The target is a PTS EIIA type-2 domain-containing protein from Corynebacterium argentoratense.

Target sequence: MNIREFFTTATVQKIFARSNRPARTNTPPNEEPTDRSPYATEDLVVFDVDVDDHPYAVLAFLSELLHEQQRCTDPQQLLSELWDRELKMDTGIPLGIAIPHCRSTAITEPTVAMLRLAQGVDFSGPDGPSDLIFCIACPATSGREHLKILSRLSRHLVDQAFVASLRSASSPDAVAARINQAVTHG

Starting binder sequence: MRRRRRRRRRLFRRFKRVLFRILRKMLKKSGDDDEVDDKVGLALVLLFKGMDGDVDAKILRELVKIVSANSDDEDEVEELEDLVNEMIELD

The two are predicted to dock like this:
Amino acid sequence: MNIREFFTTATVQKIFARSNRPARTNTPPNEEPTDRSPYATEDLVVFDVDVDDHPYAVLAFLSELLHEQQRCTDPQQLLSELWDRELKMDTGIPLGIAIPHCRSTAITEPTVAMLRLAQGVDFSGPDGPSDLIFCIACPATSGREHLKILSRLSRHLVDQAFVASLRSASSPDAVAARINQAVTHG
Amino acid sequence: MRRRRRRRRRLFRRFKRVLFRILRKMLKKSGDDDEVDDKVGLALVLLFKGMDGDVDAKILRELVKIVSANSDDEDEVEELEDLVNEMIELD
Repeated sequence: MNIREFFTTATVQKIFARSNRPARTNTPPNEEPTDRSPYATEDLVVFDVDVDDHPYAVLAFLSELLHEQQRCTDPQQLLSELWDRELKMDTGIPLGIAIPHCRSTAITEPTVAMLRLAQGVDFSGPDGPSDLIFCIACPATSGREHLKILSRLSRHLVDQAFVASLRSASSPDAVAARINQAVTHG
Repeated sequence: MRRRRRRRRRLFRRFKRVLFRILRKMLKKSGDDDEVDDKVGLALVLLFKGMDGDVDAKILRELVKIVSANSDDEDEVEELEDLVNEMIELD
């Protein structure tokens, strides 16, 4: 069975709706081009995410999250692209972390989202299931932006104290601030 | 997708384990050294770039060179080199 056929649009919507996620943002579109959107926001950080025990379900949740937060214009395209990247080489790394990532024409601005999963999911990480998920998605036209984000964030993810602080954080806002500092040198 | 793809995934998982062990030791040993921090970041970029599709032998070997120059553990570096060679042979 093709995993994509199992995860139809209706199924993806049910997965996204099942988890305790931020309210839909009502932030007006930024109509002043002088300010760049932050890489992460509190609405892109979700705790206690409950999805089916398969990496595709996690990517489906991420694709809908980025769509709801107006970072993605086509969640089915993004889901397919994240999954295609994952199939090429698993993004699981030590300490129970996975870093699904891609460049996509569906992405409007460089974006980092973080999920703490209620139950770890197998992203082929060396330490077993991953319960801390960082999604890095950049516009197809962004050049090397995604590599810069990967480098800066991943260097911190080697640090056990940094990772522990993200796992124990009680505020999505605080996590988003930590991610933005890590990606931009603070 | 056969046995070749499953073996590559197992080798890649081991490669990541060994690599991150080395990277963690490099950061712990160096303390607050910007040059070492930059090399760890570069190694991680090369990891994801070298494994984004078919195995890129030049990128993975460059990664190993960076790590080898900054690691005191010859056995870990040799294991990393062996894993790269095995992954390239499966390609």

Every structure and binding outcome here comes from prediction, and none has been measured.

Q: What is the expected binding outcome of the binder mutations L23Q and M51F?

A: Probably much diminished binding. L23, in helix 1, only grazes target V158, while M51, in helix 2, rests against target M89. The mutant cannot be placed reliably on the target. A rigid ring may fit poorly where flexible methionine sat, though a polar glutamine could also unsettle the binder. The starting sequence remains the working design, the best so far and the base for the next mutations.

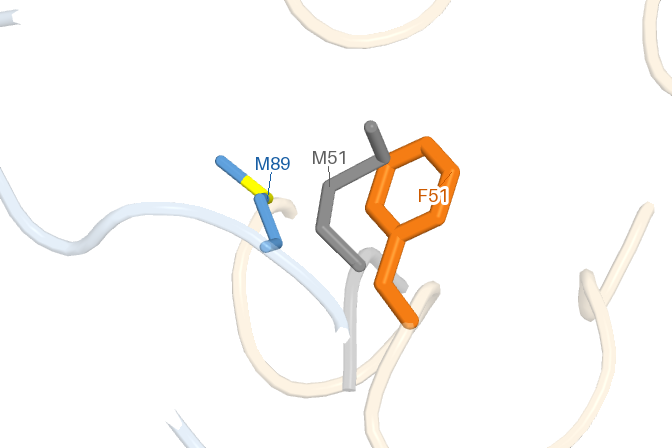
M51F beside target M89, with the old side chain gray, the new one orange and target residues blue. The close-ups each come from a single predicted structure, whose polar contacts are dashed; a bond that most other predictions lack is treated as absent in the text.

Q: Is predicted binding worse or better with R8Q and K16R?

A: Far worse, with no dependable placement. In the working design's helix 1, R8 lies against target M89 and K16 hydrogen-bonds to the backbone of target D90 and G92. Arginine keeps lysine's charge, but its broader tip may not suit that loop. Either mutation could be responsible, and both are dropped.

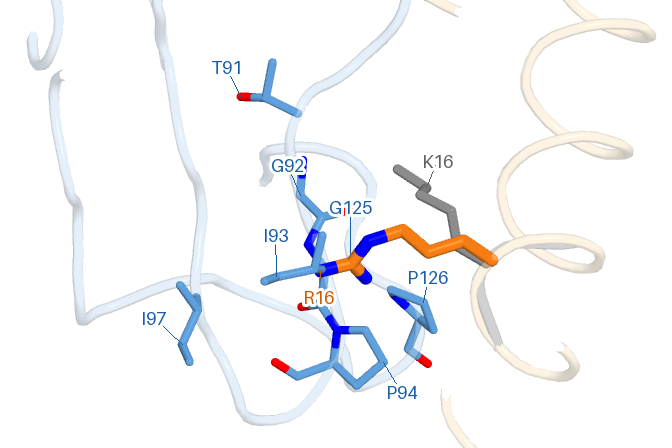
K16R, laid onto the earlier pose, near target T91, G92, P94 and P126.

Q: Can you tell me whether G41D and V45Q damage the modelled interface?

A: No, they are predicted to benefit binding. In helix 2, G41 offers target S151 a backbone hydrogen bond; D41 also bonds to that serine and brings a polar side chain. V45 touches target L147 and S151, whereas Q45 keeps only the serine. Elsewhere, binder R9 gains hydrogen bonds to the backbone of target L87 and K88, and binder L27 shifts from target V158 to R155. Replacing glycine may also steady the helix. Both mutations enter the working design.

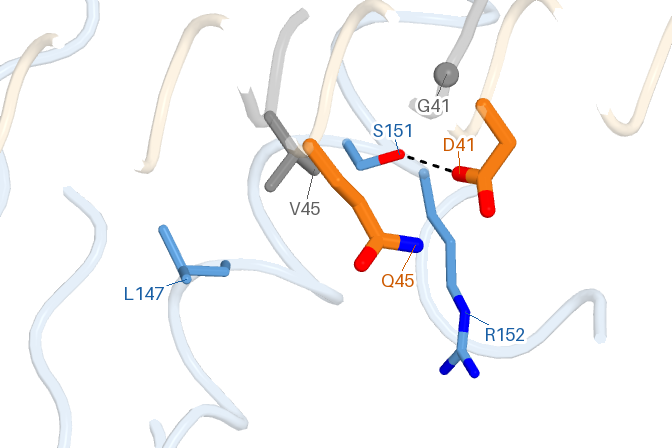
G41D and V45Q with target L147, S151 and R152.

Q: What binding outcome is expected from R13L and L44F?

A: Probably a large loss of binding. R13, in helix 1, lines the target's S124–P126 loop and hydrogen-bonds to its backbone, which a leucine side chain cannot do. L44, in helix 2, sits against target S151, S154 and R155, where phenylalanine adds bulk. No trustworthy complex emerges to separate these effects, and neither mutation is kept.

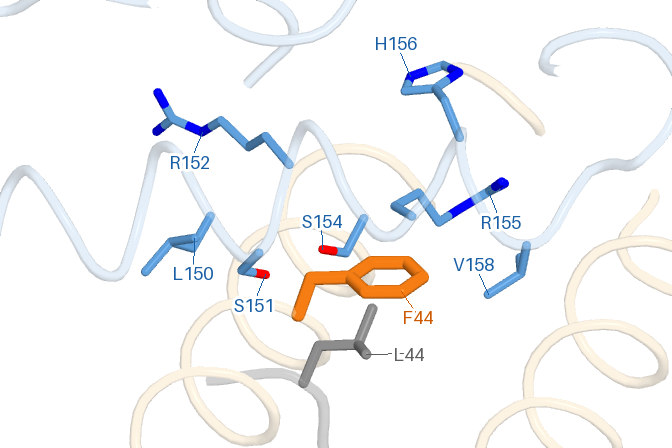
L44F, laid onto the earlier pose, near target S151, S154, R155 and V158.

Q: Is computed binding worse or better with F48L and D52S?

A: Worse, and the binder sits differently. F48, in helix 2, contacts target I99, L150, S151 and S154; the smaller L48 meets target I93, L150 and S154. D52, in the following loop, forms a salt bridge with target R85 and hydrogen bonds with target K88 and H146, while S52 simply leans on target P94. Losing both ring and charge plausibly loosens this end of the interface. The working design stands.

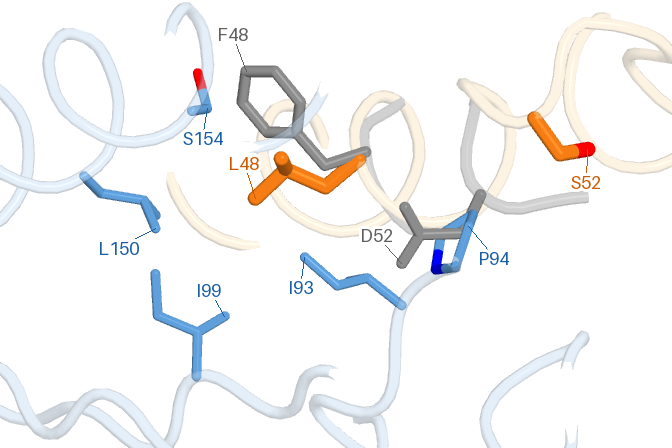
F48L and D52S with target I93, P94, I99, L150 and S154, the old binder laid onto the new pose.

Q: Would you expect L44F and F48Y to damage the interface?

A: No, predicted binding improves. F44 keeps leucine's contacts with target S151, S154 and R155. Y48 holds a ring against target I99 and L150 and adds a hydrogen bond to target S154, so tyrosine seems suited to a greasy patch with a polar rim. Binder R13 gains a hydrogen bond to target S124, while binder R9 loses its bond to target K88. Both mutations are carried forward. R13L now looks the likelier cause of the earlier setback with L44F, unless F44 depends on Y48.

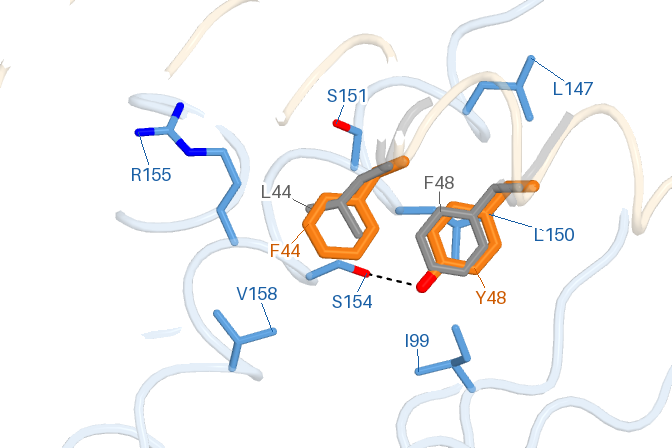
L44F and F48Y with target I99, L150, S151, S154 and R155.

Q: What is the expected binding outcome of F12L and D52L?

A: Probably sharply diminished binding. In helix 1, L12 still meets target M89, as F12 does. L52, however, only skims target R85, K88, H146 and L147, giving up aspartate's salt bridge and hydrogen bonds, and binder V55 loses touch with target M89. This suggests that position 52 needs its acid, although the smaller residue at 12 may contribute. Both mutations are discarded.

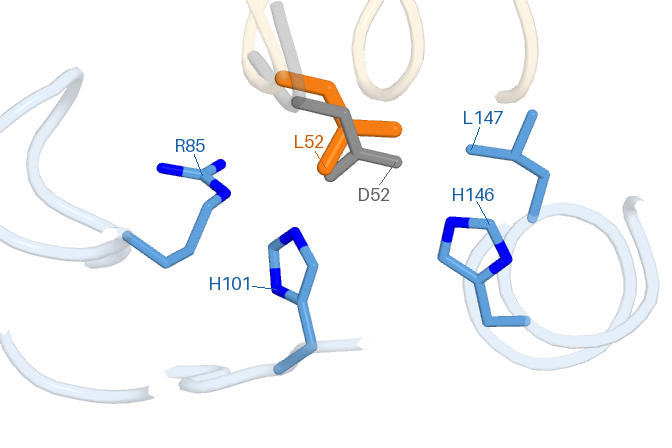
D52L with target R85, H101, H146 and L147.

Q: Is predicted binding worse or better with R17K and D82G?

A: Neither; it is about the same. In helix 1, K17 keeps arginine's contact with target P126 and adds a salt bridge to target D127. Binder position 82, in helix 4, makes no lasting contact either way. The new charge pair may be worth little in competition with water, or glycine may offset it. The working design stays as it is.

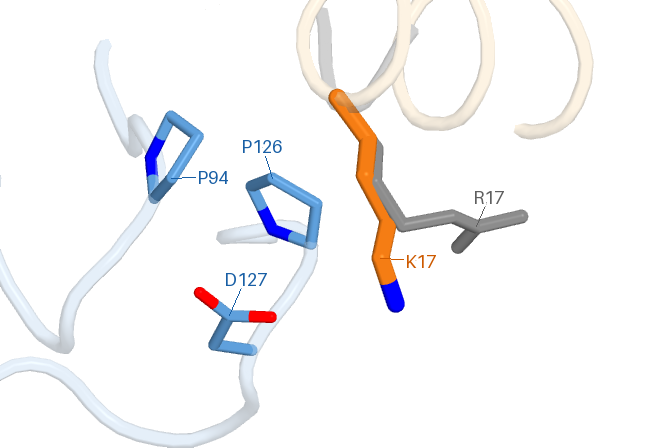
R17K with target P94, P126 and D127.

Q: Can you tell me whether F20M and M51K damage the modelled interface?

A: Yes, binding is predicted to suffer badly, and the pose changes. F20, in helix 1, covers a hydrophobic cluster of target I93, P94 and V158, whereas M20 only brushes target S151. M51 nestles among target R85, M89 and T91, while K51 ends up by target P94, paired with target D127. These two nonpolar side chains may help set the binder's orientation, and both are retained.

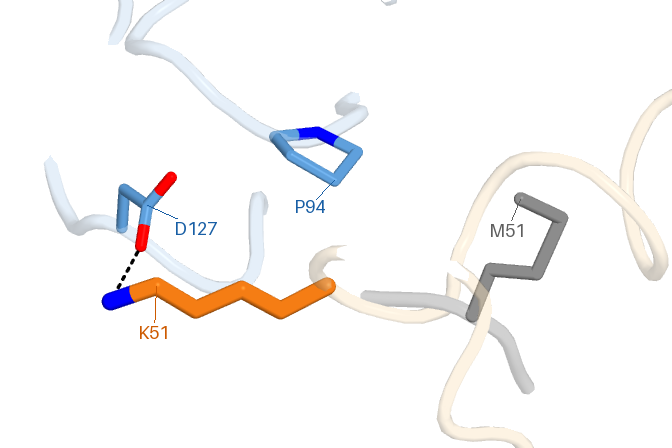
M51K with target P94 and D127, the old binder laid onto the new pose.

Q: What binding outcome is expected from R17L, F44G and M51N?

A: Probably far weaker binding, with no convincing docked arrangement. R17 normally touches target P126. Glycine removes the ring lying on target S151, S154 and R155 and may loosen helix 2, while asparagine puts a short polar group where M51 meets target M89. The blame cannot be divided, and all three are dropped.

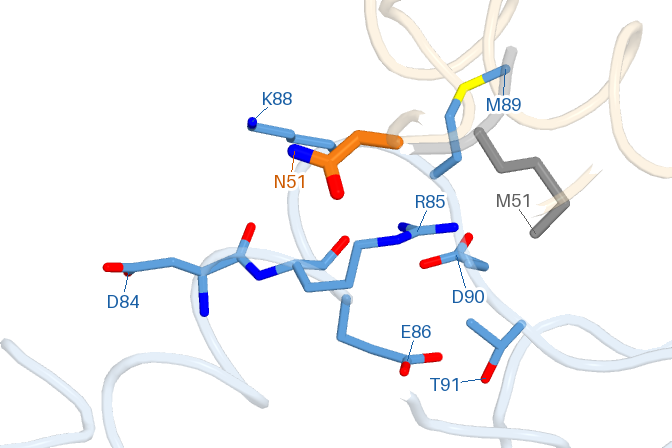
M51N, laid onto the earlier pose, near target R85, M89 and T91.

Q: Is computed binding worse or better with R24M and D37N?

A: Neither; essentially unchanged. In helix 1, M24 touches target V158 just as R24 does, suggesting that this contact needs no charge. In helix 2, N37 stays against target R155 but loses aspartate's salt bridge, while binder R13 gains a bond to the backbone of target S124. The pair is not adopted.

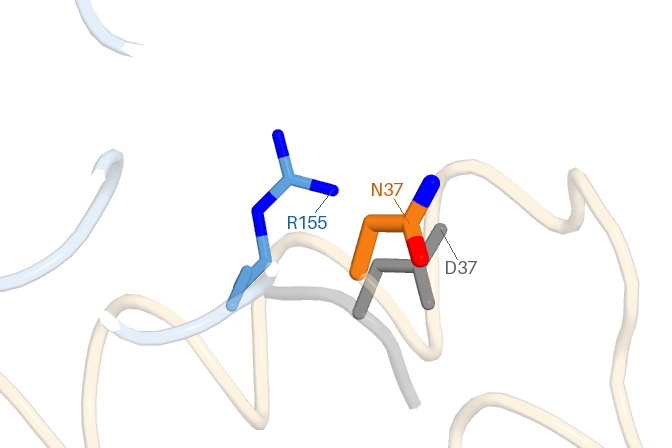
D37N beside target R155.

Q: Would you expect K49L and I88E to damage the interface?

A: No, predicted binding holds. K49, in helix 2, sits near the like charge of target R144; leucine removes that pairing and contacts target L147. Binder position 88, in helix 4, has no stable contact before or after. Small packing gains elsewhere may be cancelled by lost hydrogen bonds to target R85, K88 and S124. The working design is unchanged.

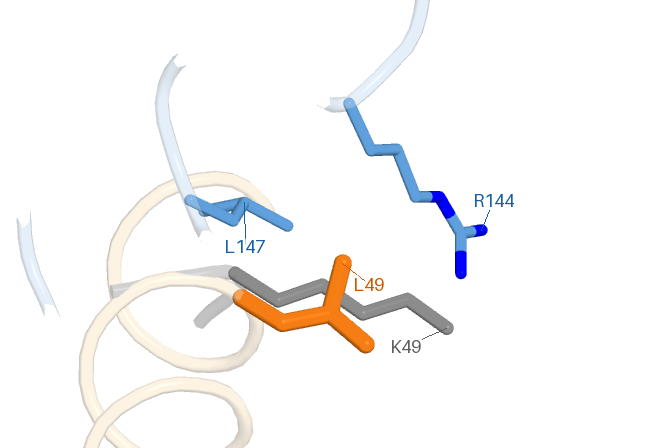
K49L with target R144 and L147.

Q: What is the expected binding outcome of R9K and K16V?

A: Probably unchanged binding. In helix 1, K9 gives up arginine's salt bridge to target D90. V16 loses lysine's bonds to the backbone of target D90 and G92 and scarcely reaches target P94. The contacts do not explain why this costs so little, but the earlier result with R8Q and K16R now seems unlikely to reflect a simple need for lysine. Neither mutation is kept.

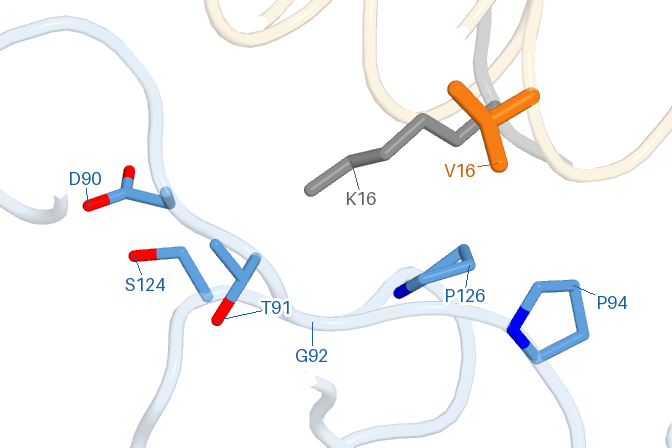
K16V with target D90, G92 and P94.

Q: Is predicted binding worse or better with R24I, D41W and M51Y?

A: Much worse, and the binder finds no reliable position. In the working design, R24 touches target V158, D41 now forms a salt bridge with target R155, and M51 fits against target R85, M89 and T91. Tryptophan removes that charge pair, and both new rings may crowd helix 2 against the target. All three are set aside.

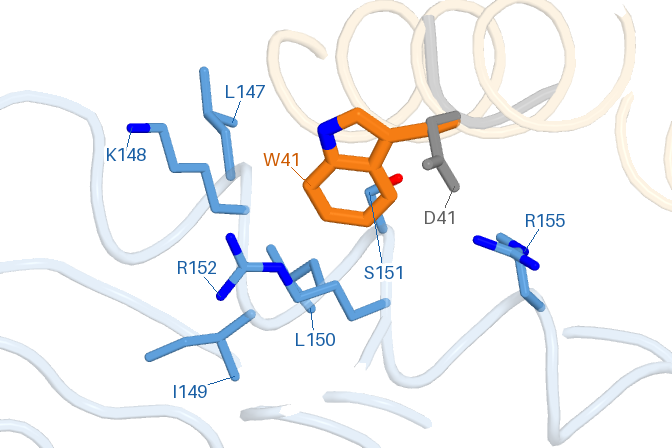
D41W, laid onto the earlier pose, near target K148, S151, R152 and R155.

Q: Can you tell me whether R13Q, D37N and L47M damage the modelled interface?

A: No, they are expected to benefit binding. Q13 keeps arginine's fit along target S124, G125 and P126, and hydrogen-bonds to that serine's backbone as well as its side chain. N37 stays on target R155 without the salt bridge, and position 47, in helix 2, makes no persistent contact. Binder R9 gains links to target D122 and S124, and binder R8 to the backbone of target K88, while binder D52 loses its bonds to target K88 and H146. Glutamine's amide, both donor and acceptor, is a plausible but unisolated cause. All three join the working design.

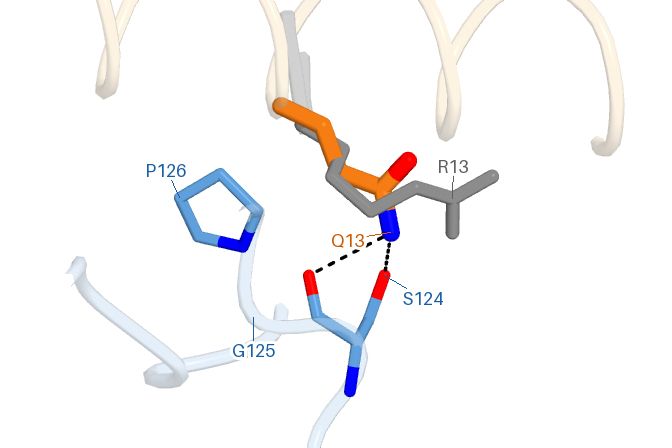
R13Q with target S124, G125 and P126.

Q: What binding outcome is expected from R8D, N37Y and Q45M?

A: Probably little change. D8 loses arginine's bond to the backbone of target K88, Y37 takes over asparagine's contact with target R155, and M45 moves from target S151 to L147 and K148. These positions appear tolerant, although gains and losses could be cancelling. None is carried forward.

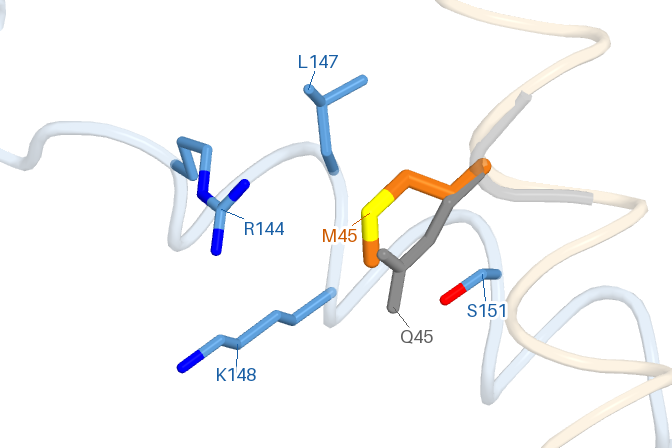
Q45M with target R144, L147, K148 and S151.

Q: Is computed binding worse or better with R24G, L27Y and K49I?

A: Neither; roughly level. In helix 1, G24 nearly lets go of target V158, but Y27 spans target R155 and V158 where leucine reaches only the former, perhaps compensating. I49 keeps the contact with target L147 and removes the positive charge near target R144, again without net benefit. The working design stands.

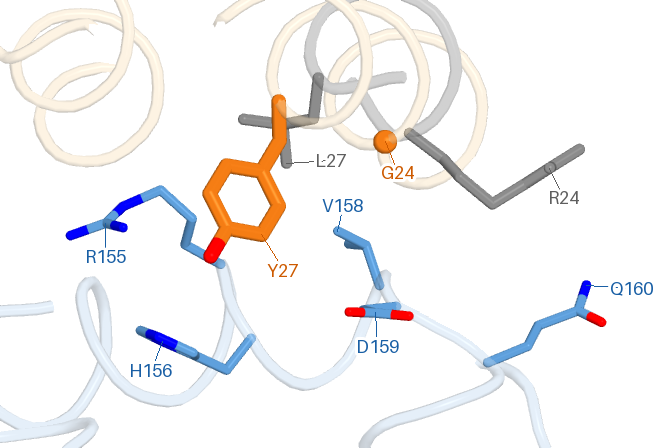
R24G and L27Y with target R155, V158 and Q160.

Q: Would you expect R17K, Q45F and G53S to damage the interface?

A: No, binding is predicted to hold. K17 trades a hydrogen bond to the backbone of target P126 for a salt bridge with target D127. F45 leaves target S151 to lie along R144, L147 and K148 of the target, and binder loop position 53 remains at the fringe, near target K88. Broader contact brings no clear gain here, so these mutations are left out.

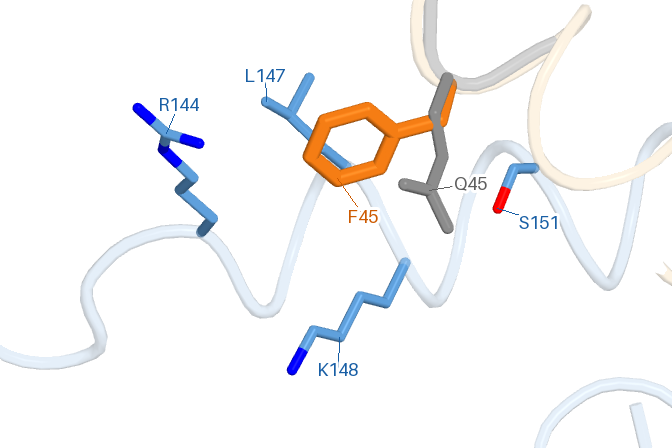
Q45F with target R144, L147, K148 and S151.

The best design overall carries R13Q, D37N, G41D, L44F, V45Q, L47M and F48Y. It has a confidently modelled interface and is predicted to bind far better than the start.

Final binder sequence: MRRRRRRRRRLFQRFKRVLFRILRKMLKKSGDDDEVNDKVDLAFQLMYKGMDGDVDAKILRELVKIVSANSDDEDEVEELEDLVNEMIELD

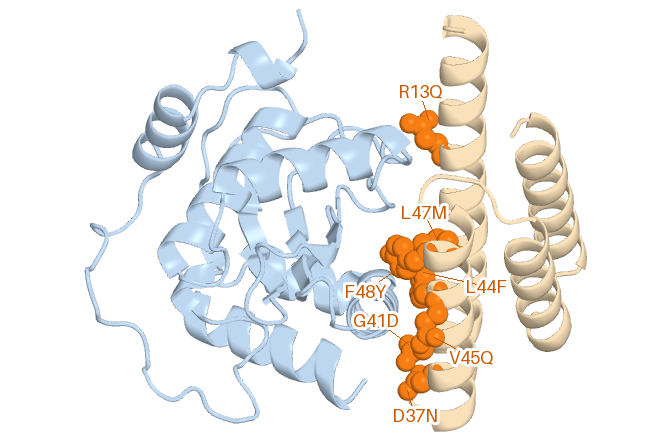
The whole final complex, with the target pale blue, the binder pale orange and the side chains that differ from the start as orange spheres.

The predictions favor two binder helices presenting a nonpolar core with well-placed polar groups around it. The core has aromatic F20 on target I93, P94 and V158, F44 along the target helix from S151 to V158, and Y48 against target L150 with a hydrogen bond to target S154. Binder F12 and flexible M51 meet target M89. Around these, the favored side chains are acids at binder positions 41 and 52, facing target R155 and R85, and a hydrogen-bonding glutamine at 13, facing target S124.

Binder positions 9, 17, 24, 27, 37, 45 and 49 accept some variety, and extra contacts there need not improve predicted binding. The predictions disfavor designs that replace M51 with an aromatic or polar residue, remove the rings at 20, 44 or 48, lose the acid at 52, or carry leucine at 13, tryptophan at 41, or R8Q with K16R. Because the mutations come in groups, each of these single-position preferences remains an inference.